Editing a minibinder against SoxS

The binder covers a surface of the bacterial regulatory protein SoxS where a strand, neighboring loops and helices meet. Aromatic side chains and accessible backbone groups lie across this patch, with charged residues around it. The binder is a 93-residue helical protein that faces the patch with helices 2 and 3.

Target sequence: MRRASAFVLSLLLLCAAGTARAAELVMFESAACEWCERWHEEIGPVYPKTPEARIAPLRRVDVNGPRPADLAFVRGIRFTPTFVLVHEGREIGRITGYPGEDFFWPLLDELLERLPRERTAAAE

Starting binder sequence: DILERYEKRMFELFKELLKKYGVVLDDEEDVRELYETLARRFIRKAGPQILDAAANANSEEEAEAIAEEMVDQLFRAFFKVFVRKLRQRRRAQ

In silico complex, binder last:
């Protein structure tokens, strides 16, 4: 006896596996962090409105708090803020520090260029 | 020693970036002049955060690793911005 639900479930899983997962821009930060505060003042208000954020939504992580299990693979956070671009459980690259608006966007764009072309084109 | 290490690394990175962005200069004097201009402006803009990161490191080895990483990262970004502005000036002339 074959169950149609088993075939339907298998087809649904295959279709879901064909969907691209979004990248994330993980901001490792801490309390009383001058450069973190500066980022939140200068970039924070506009970031959600940008094509970059559509490719890599911001995810904030406190370095002094519990590390989310899905970010356990991220190592070597030695300075806050540190921005890590993650995609499909892997670190694509990172930005150590926040050197101001003029430098942040080119650095982020360089990281985003490493993602599969379809996601980068969608951000245009 | 540290200064020599960063100077050599920055100059090699600068030459790599000239090639990457198709910036062609006629002679070595022009190459040196552009590098010195770019390096001086880079240090003025990025130096404070790099020094802050190094001062807060747990060891001298960690301080050098952080500074090296930040110099490489930030100089690449600074160069891209600088070349873009340079090209805008030439078109405006």
């Amino acid at each position: 006896m074959r169950r149609a639900s088993a075939f339907v479930l298998s087809l649904l899983l295959l279709c879901a596996a064909g969907t691209a997962r979004a990248a994330e821009l993980v901001m490792f930060e801490s309390a009383a962090c001058e450069w973190c505060e500066r980022w939140h003042e200068e970039i924070g208000p506009v970031y959600p409105k940008t094509p970059e954020a559509r490719i890599a939504p911001l995810r904030r992580v406190d370095v002094n708090g519990p590390r989310p299990a899905d970010l356990a693979f991220v190592r070597g956070i030695r300075f806050t803020p540190t921005f890590v671009l993650v995609h499909e459980g892997r670190e694509i690259g990172r930005i150590t520090g926040y050197p101001g608006e003029d430098f942040f966007w080119p650095l982020l764009d360089e990281l985003l260029e490493r993602l599969p072309r379809e996601r980068t084109a969608a951000a245009e | 020693d540290i200064l020599e290490r960063y100077e050599k690394r920055m100059f090699e990175l600068f030459k790599e970036l000239l090639k990457k962005y198709g910036v062609v200069l006629d002679d070595e004097e022009d190459v040196r002049e552009l590098y010195e201009t770019l390096a001086r402006r880079f240090i003025r803009k990025a130096g404070p955060q790099i020094l802050d990161a190094a001062a807060n490191a747990n060891s001298e080895e960690e301080a050098e690793a952080i500074a090296e990483e930040m110099v490489d990262q930030l100089f690449r970004a600074f160069f891209k911005v600088f070349v873009r502005k340079l090209r805008q000036r030439r078109r405006a002339q």

All structures here are computed, and the binding effects estimated from them have not been checked by experiment. Each mutant is built on and compared with the template, meaning the best design so far. Edits are always in the binder.

1. R76Q removes the charge from a helix 3 arginine that only grazes target E110. The edit is predicted to be neutral, and the template stays. The mutant cannot be placed reliably on the target, so its contacts offer no explanation, though the marginal original contact suggests there is little to lose.

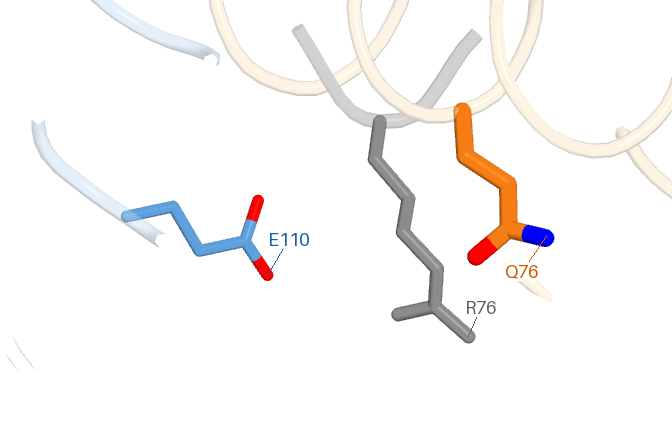
R76Q beside target E110, with the old side chain in gray, the new one in orange and the target in blue. Each close-up shows one of several predicted models, with close polar atoms joined by dashes; only those that persist from model to model count as bonds in the text.

2. Q49F/Q73I/A77L makes the interface more hydrophobic. Q49, on helix 2, lies against target W35, F79, G97 and Y98 and hydrogen-bonds to the Y98 backbone. On helix 3, Q73 bonds to the backbone of target R94 and T96, and A77 touches target L107. The mutant underperforms in silico and is dropped. Its binding geometry is uncertain. Losing the glutamines' hydrogen bonds is a plausible cause, but the edits cannot be separated.

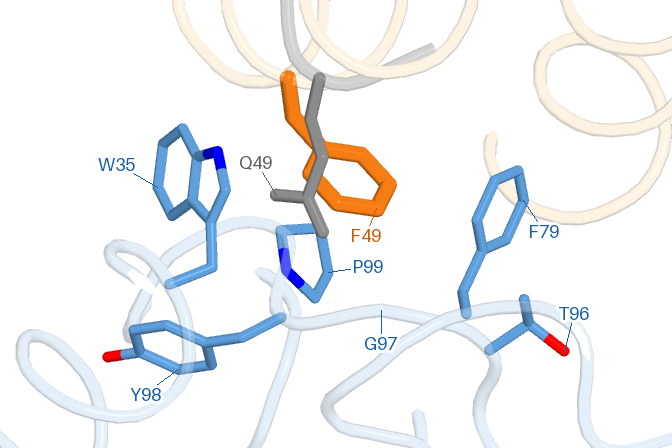
Q49F with target W35, F79 and T96 through P99.

3. E62A shortens a helix 3 glutamate that rests against target R78. The modelled interaction is essentially unchanged, and the edit is not kept. A62 has no lasting target contact, while binder V81 gains one with target P106. The glutamate's contact appears dispensable, or the gain elsewhere offsets it.

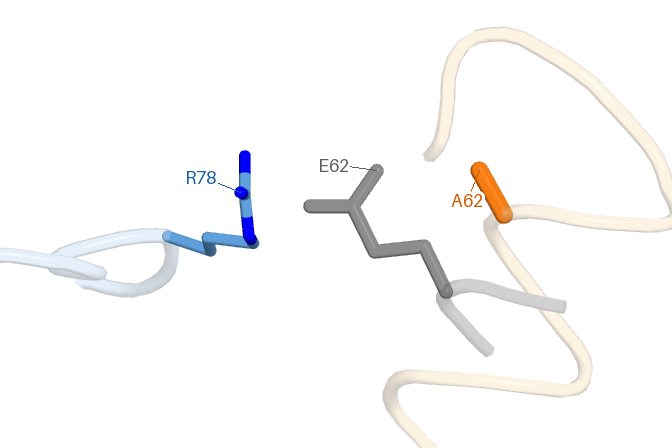
E62A beside target R78.

4. K45Q/E69K/Q73E rearranges the interface charges. K45, on helix 2, touches target F103. E69, on helix 3, forms a salt bridge with target R78 and a hydrogen bond with target T96, and Q73 bonds to the target's strand. The combination is expected to hurt and is discarded. No dependable complex emerges. Repulsion between binder K69 and target R78 may contribute.

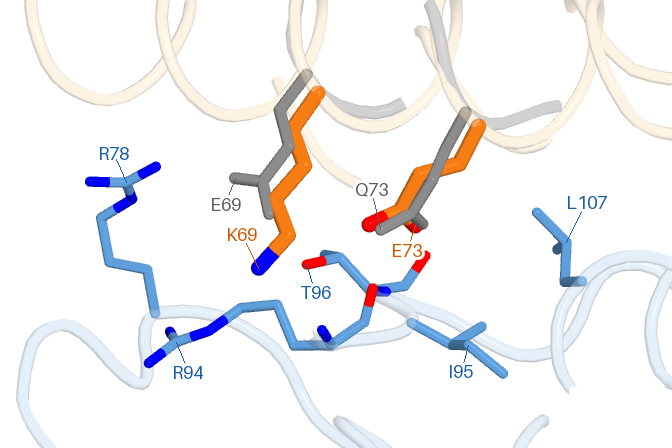
Q73E and E69K laid onto the template's pose, with target R78, R94, I95, T96 and L107.

5. A46L enlarges a helix 2 alanine that has no consistent contact with the target. The modelled interaction gets much stronger, and this mutant becomes the template. L46 makes no consistent contact either, but its neighbors change partners. Binder F42 now meets target F103, and binder K45 leaves F103 for target W35, close to the like-charged R38. Binder Q49 loses its packing against target G97 and Y98 but keeps the backbone hydrogen bond. Leucine probably acts indirectly, by adjusting how helix 2 sits.

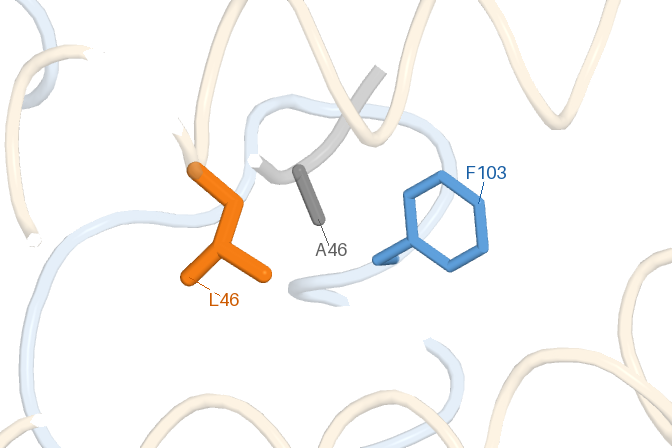
A46L with target F103.

6. R41H/F42K/E69H alters R41 and F42 on helix 2, which respectively form a salt bridge with target D102 and touch target F103, along with E69, which hydrogen-bonds to target T96. The set is predicted to be strongly deleterious and is not kept. H41 loses hold of the target, while K42 still touches F103 and H69 still bonds to T96. Binder K45 loses target W35 and a salt bridge to target E42, although Q49 regains its earlier packing. A loosened helix 2 may explain the result.

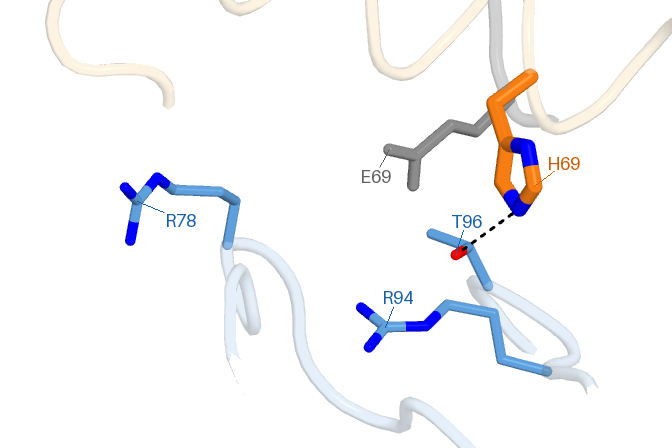
E69H with target R78, R94 and T96.

7. I66S puts a small polar residue in place of a helix 3 isoleucine nestled against target R78 and F79. In silico the mutant underperforms badly, so isoleucine stays. The model finds no reliable placement. Serine presumably lacks the nonpolar bulk to cover the phenyl ring and the aliphatic part of the arginine.

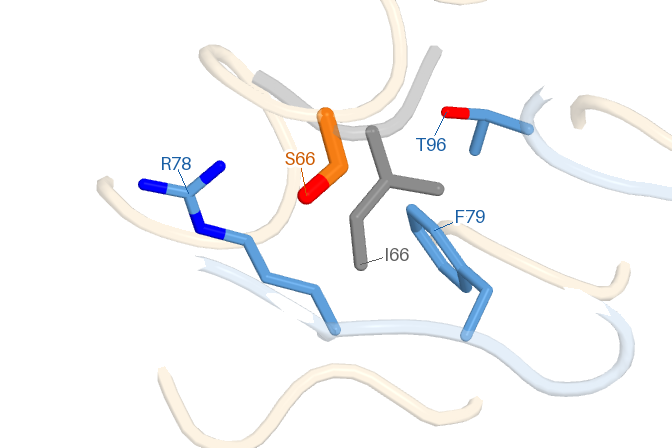
I66S with target R78, F79 and T96.

8. Q49W/I66M/F78W changes both interface helices. Q49 contacts target W35, F79 and the Y98 backbone, I66 contacts target R78 and F79, and binder F78, on helix 3, leans on target F103. The modelled interaction gets much weaker, and the template stands. The new contacts are uncertain. Either tryptophan could crowd the interface, but no single edit can be blamed.

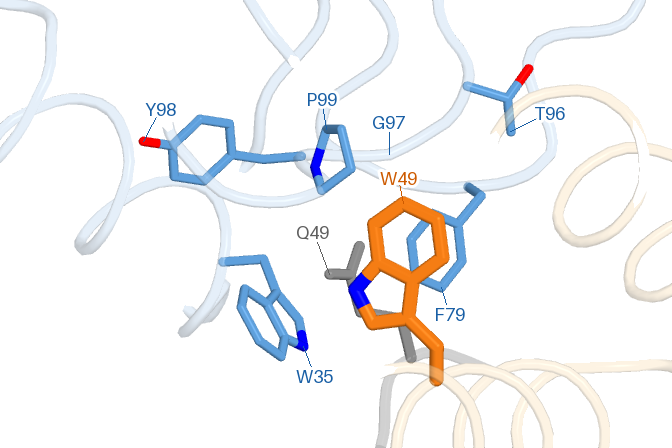
Q49W with target W35, F79 and T96 through P99.

9. I66L swaps the isoleucine against target R78 and F79 for its isomer. The edit is expected to hurt and is not carried forward. L66 keeps F79 but loses R78, which suggests that leucine's different branching fits less well in this template.

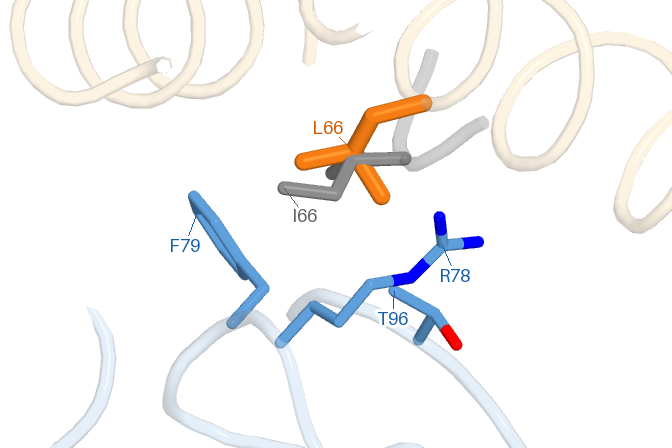
I66L with target R78, F79 and T96.

10. A55L enlarges a helix 2 alanine with no persistent target contact. It is predicted to be highly deleterious, and alanine stays. L55 does not engage the target either. Binder K80 gains contact with target E110, but the salt bridges from binder K45 to target E42 and from binder K85 to target D102 disappear. The added bulk may shift the helices, although the local contacts do not show how.

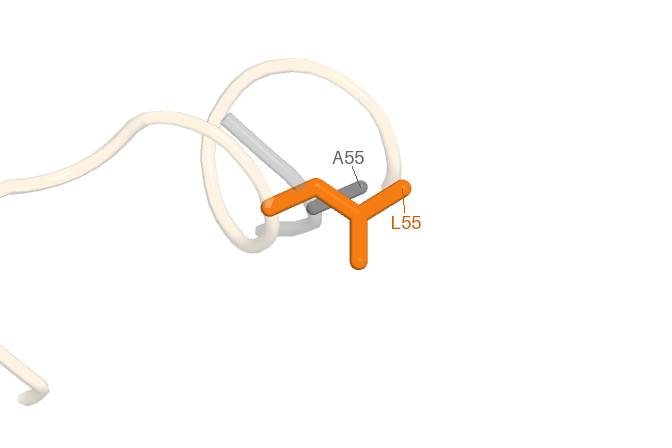
A55L, with no target residue close enough to be drawn.

11. E62R/E69A/R76Y replaces charged residues along helix 3. E62 touches target R78, E69 bonds to target T96, and R76, in this template, forms a salt bridge with target E110 near the like-charged R114. The mutant underperforms by a wide margin in silico and is dropped. Its position on the target is unresolved. Lost polar contacts and a new positive charge beside target R78 are both possible causes.

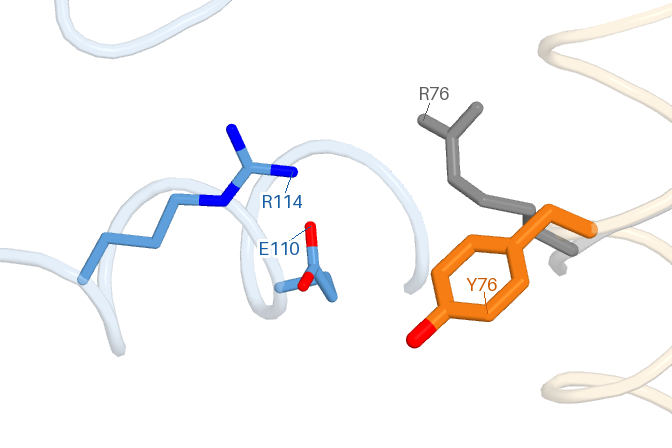
R76Y with target E110 and R114.

12. F42V/K45M/Q73Y spans the site. F42 touches target F103, while K45 lies against target W35, P99 and G100 and pairs with target E42. Q73 contacts target I95, T96 and L107 and bonds to the T96 backbone. These edits are expected to hurt considerably, and none is kept. With no trustworthy complex to inspect, reduced packing, the lost salt bridge and an oversized residue against the target's strand all remain candidates.

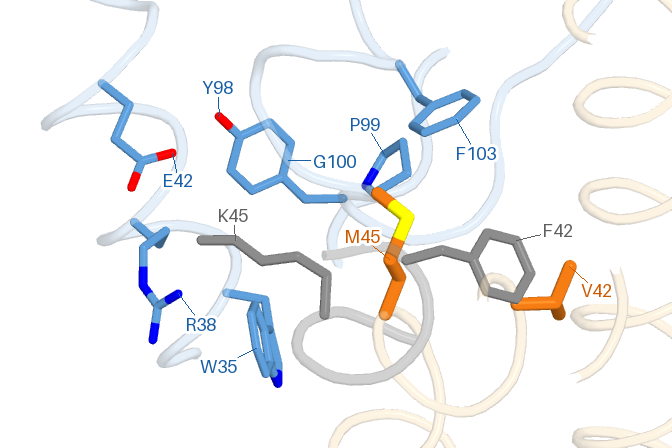
K45M and F42V with target W35, R38, E42, Y98, P99, G100 and F103.

13. L3E/K80A/R84E makes the binder more negative. L3, on helix 1, has no regular target contact. On helix 3, K80 brushes target E110, and R84 just reaches target D102 and P106. The modelled interaction becomes far weaker, and the template is retained. No clear binding mode is found, and the faint original contacts do little to explain the loss. Repulsion from the target's acidic residues or a disturbed binder fold might be involved.

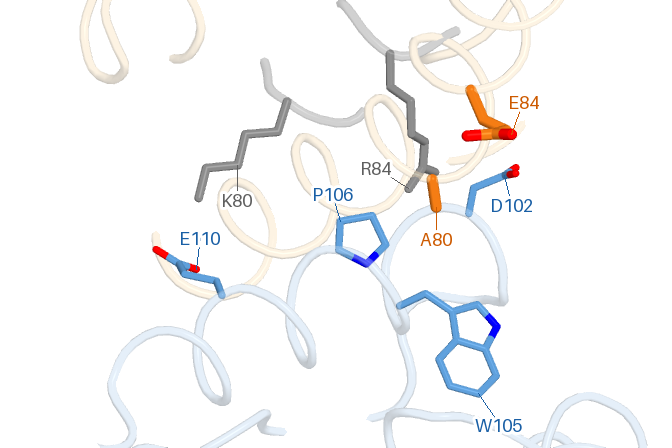
K80A and R84E laid onto the template's pose, with target D102, W105, P106 and E110.

14. E62Y/E69S/Q73T places hydroxyl-bearing residues on helix 3, where E62 meets target R78, E69 bonds to target T96, and Q73 bonds to that residue's backbone. The combination is predicted to be severely deleterious and is set aside. Its contacts cannot be assigned with confidence. Serine and threonine can form hydrogen bonds, but may be too short to reach the target's strand.

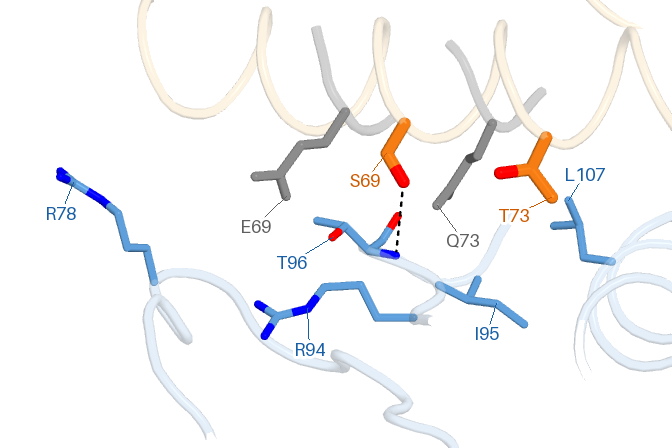
Q73T and E69S with target R78, R94, I95, T96 and L107.

15. R41Y/K45Y/D52E reworks helix 2. R41 pairs with target D102. K45 touches target W35, P99 and G100, with target E42 and R38 as charged neighbors, and D52 skims target W35 and F79. The mutant outperforms the template in silico and replaces it. Y41 hydrogen-bonds to target D102 and lies against F103, Y45 keeps the lysine's packing partners, and E52 reaches target F79. Binder F42 loses target F103, and binder K85 loses its salt bridge. Tyrosines plausibly suit this aromatic, proline-containing surface, and Y45 removes a positive charge near target R38, but the credit belongs to the set.

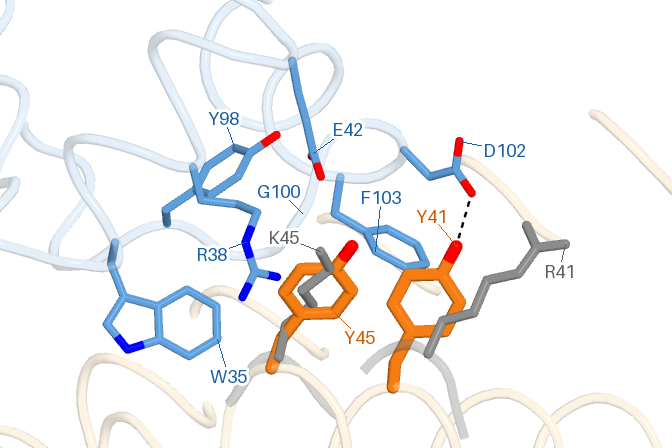
K45Y and R41Y with target W35, R38, E42, Y98, G100, D102 and F103.

16. G22A/I66L/V71L changes I66, which now touches only target R78, together with G22 on helix 1 and V71 on helix 3, neither of which engages the target. The combination is predicted to be beneficial and becomes the template. L66 contacts both target R78 and F79, while A22 and L71 stay off the interface. Binder Y45 adds target Y98, binder R76 settles against target E110, and binder M70 loses target T96. Since I66L alone underperforms in mutant 9, the accompanying edits or the revised helix 2 probably accommodate the leucine or outweigh its cost.

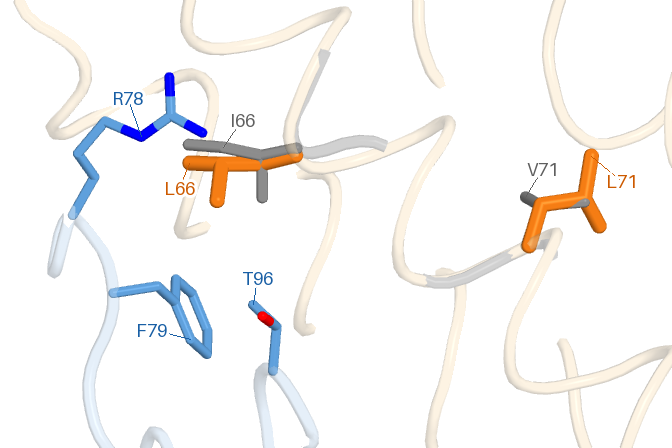
I66L and V71L with target R78, F79 and T96.

17. A77G removes a helix 3 methyl group that sits against target F103 and L107. The mutant performs about as well as the template in silico, and alanine is retained. G77 makes only glancing contact with target F103, P106 and L107, and binder R76 loses its packing against target E110. The methyl group seems to contribute little.

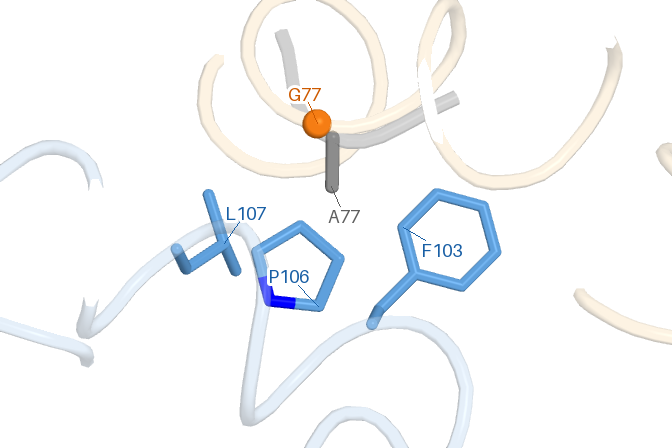
A77G with target F103, P106 and L107.

18. Q49W puts an indole in place of the glutamine that touches target W35 and F79 and bonds to the Y98 backbone. The modelled interaction weakens sharply, so glutamine stays. The mutant has no well-defined placement. Tryptophan is probably too large for this spot and unable to reproduce the amide's hydrogen bond, which would also fit mutants 2 and 8.

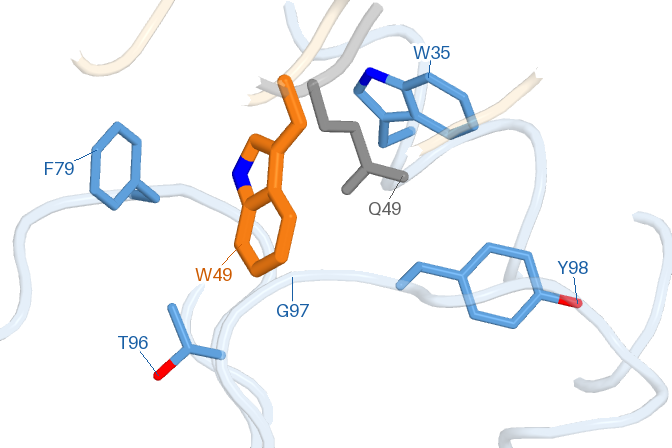
Q49W with target W35, F79, T96, G97 and Y98.

The best design is mutant 16, which carries G22A/R41Y/K45Y/A46L/D52E/I66L/V71L. It far outperforms the starting binder in silico, and its interface is modelled with confidence.

Final binder sequence: DILERYEKRMFELFKELLKKYAVVLDDEEDVRELYETLARYFIRYLGPQILEAAANANSEEEAEALAEEMLDQLFRAFFKVFVRKLRQRRRAQ

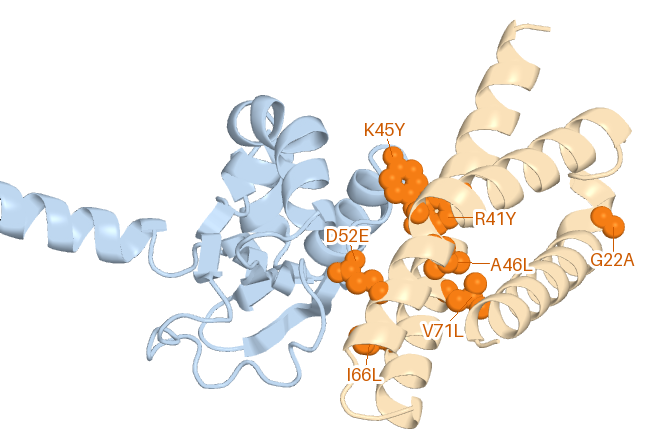
The whole final complex, with the target in pale blue, the binder in pale orange and the side chains that differ from the start as orange spheres.

The predictions favor a binder that covers the target's aromatic residues while hydrogen-bonding to its backbone. On helix 2, that means tyrosines at 41 and 45 over target W35, Y98 through G100 and F103, and glutamate at 52 beside target W35 and F79, although these are supported only as a group. On helix 3, nonpolar L66 and M70 cover target F79, and binder L74, A77, F78 and V81 surround target F103. Position 66 appears to need aliphatic bulk, with the choice between isoleucine and leucine depending on context. Glutamine is favored at 49, against the backbone of target Y98, and at 73, against that of target T96, though the evidence for 73 comes only from combined edits. Binder E69 also bonds to target T96, while binder R76 and K80 pair with target E110 and E113.

The predictions argue against a large aromatic residue at 49, a small polar one at 66, and combinations that replace E69 or Q73. Positions 62 and 77 tolerate trimming. Residues without target contacts need individual attention, since leucine is expected to help greatly at binder position 46 and to hurt greatly at 55.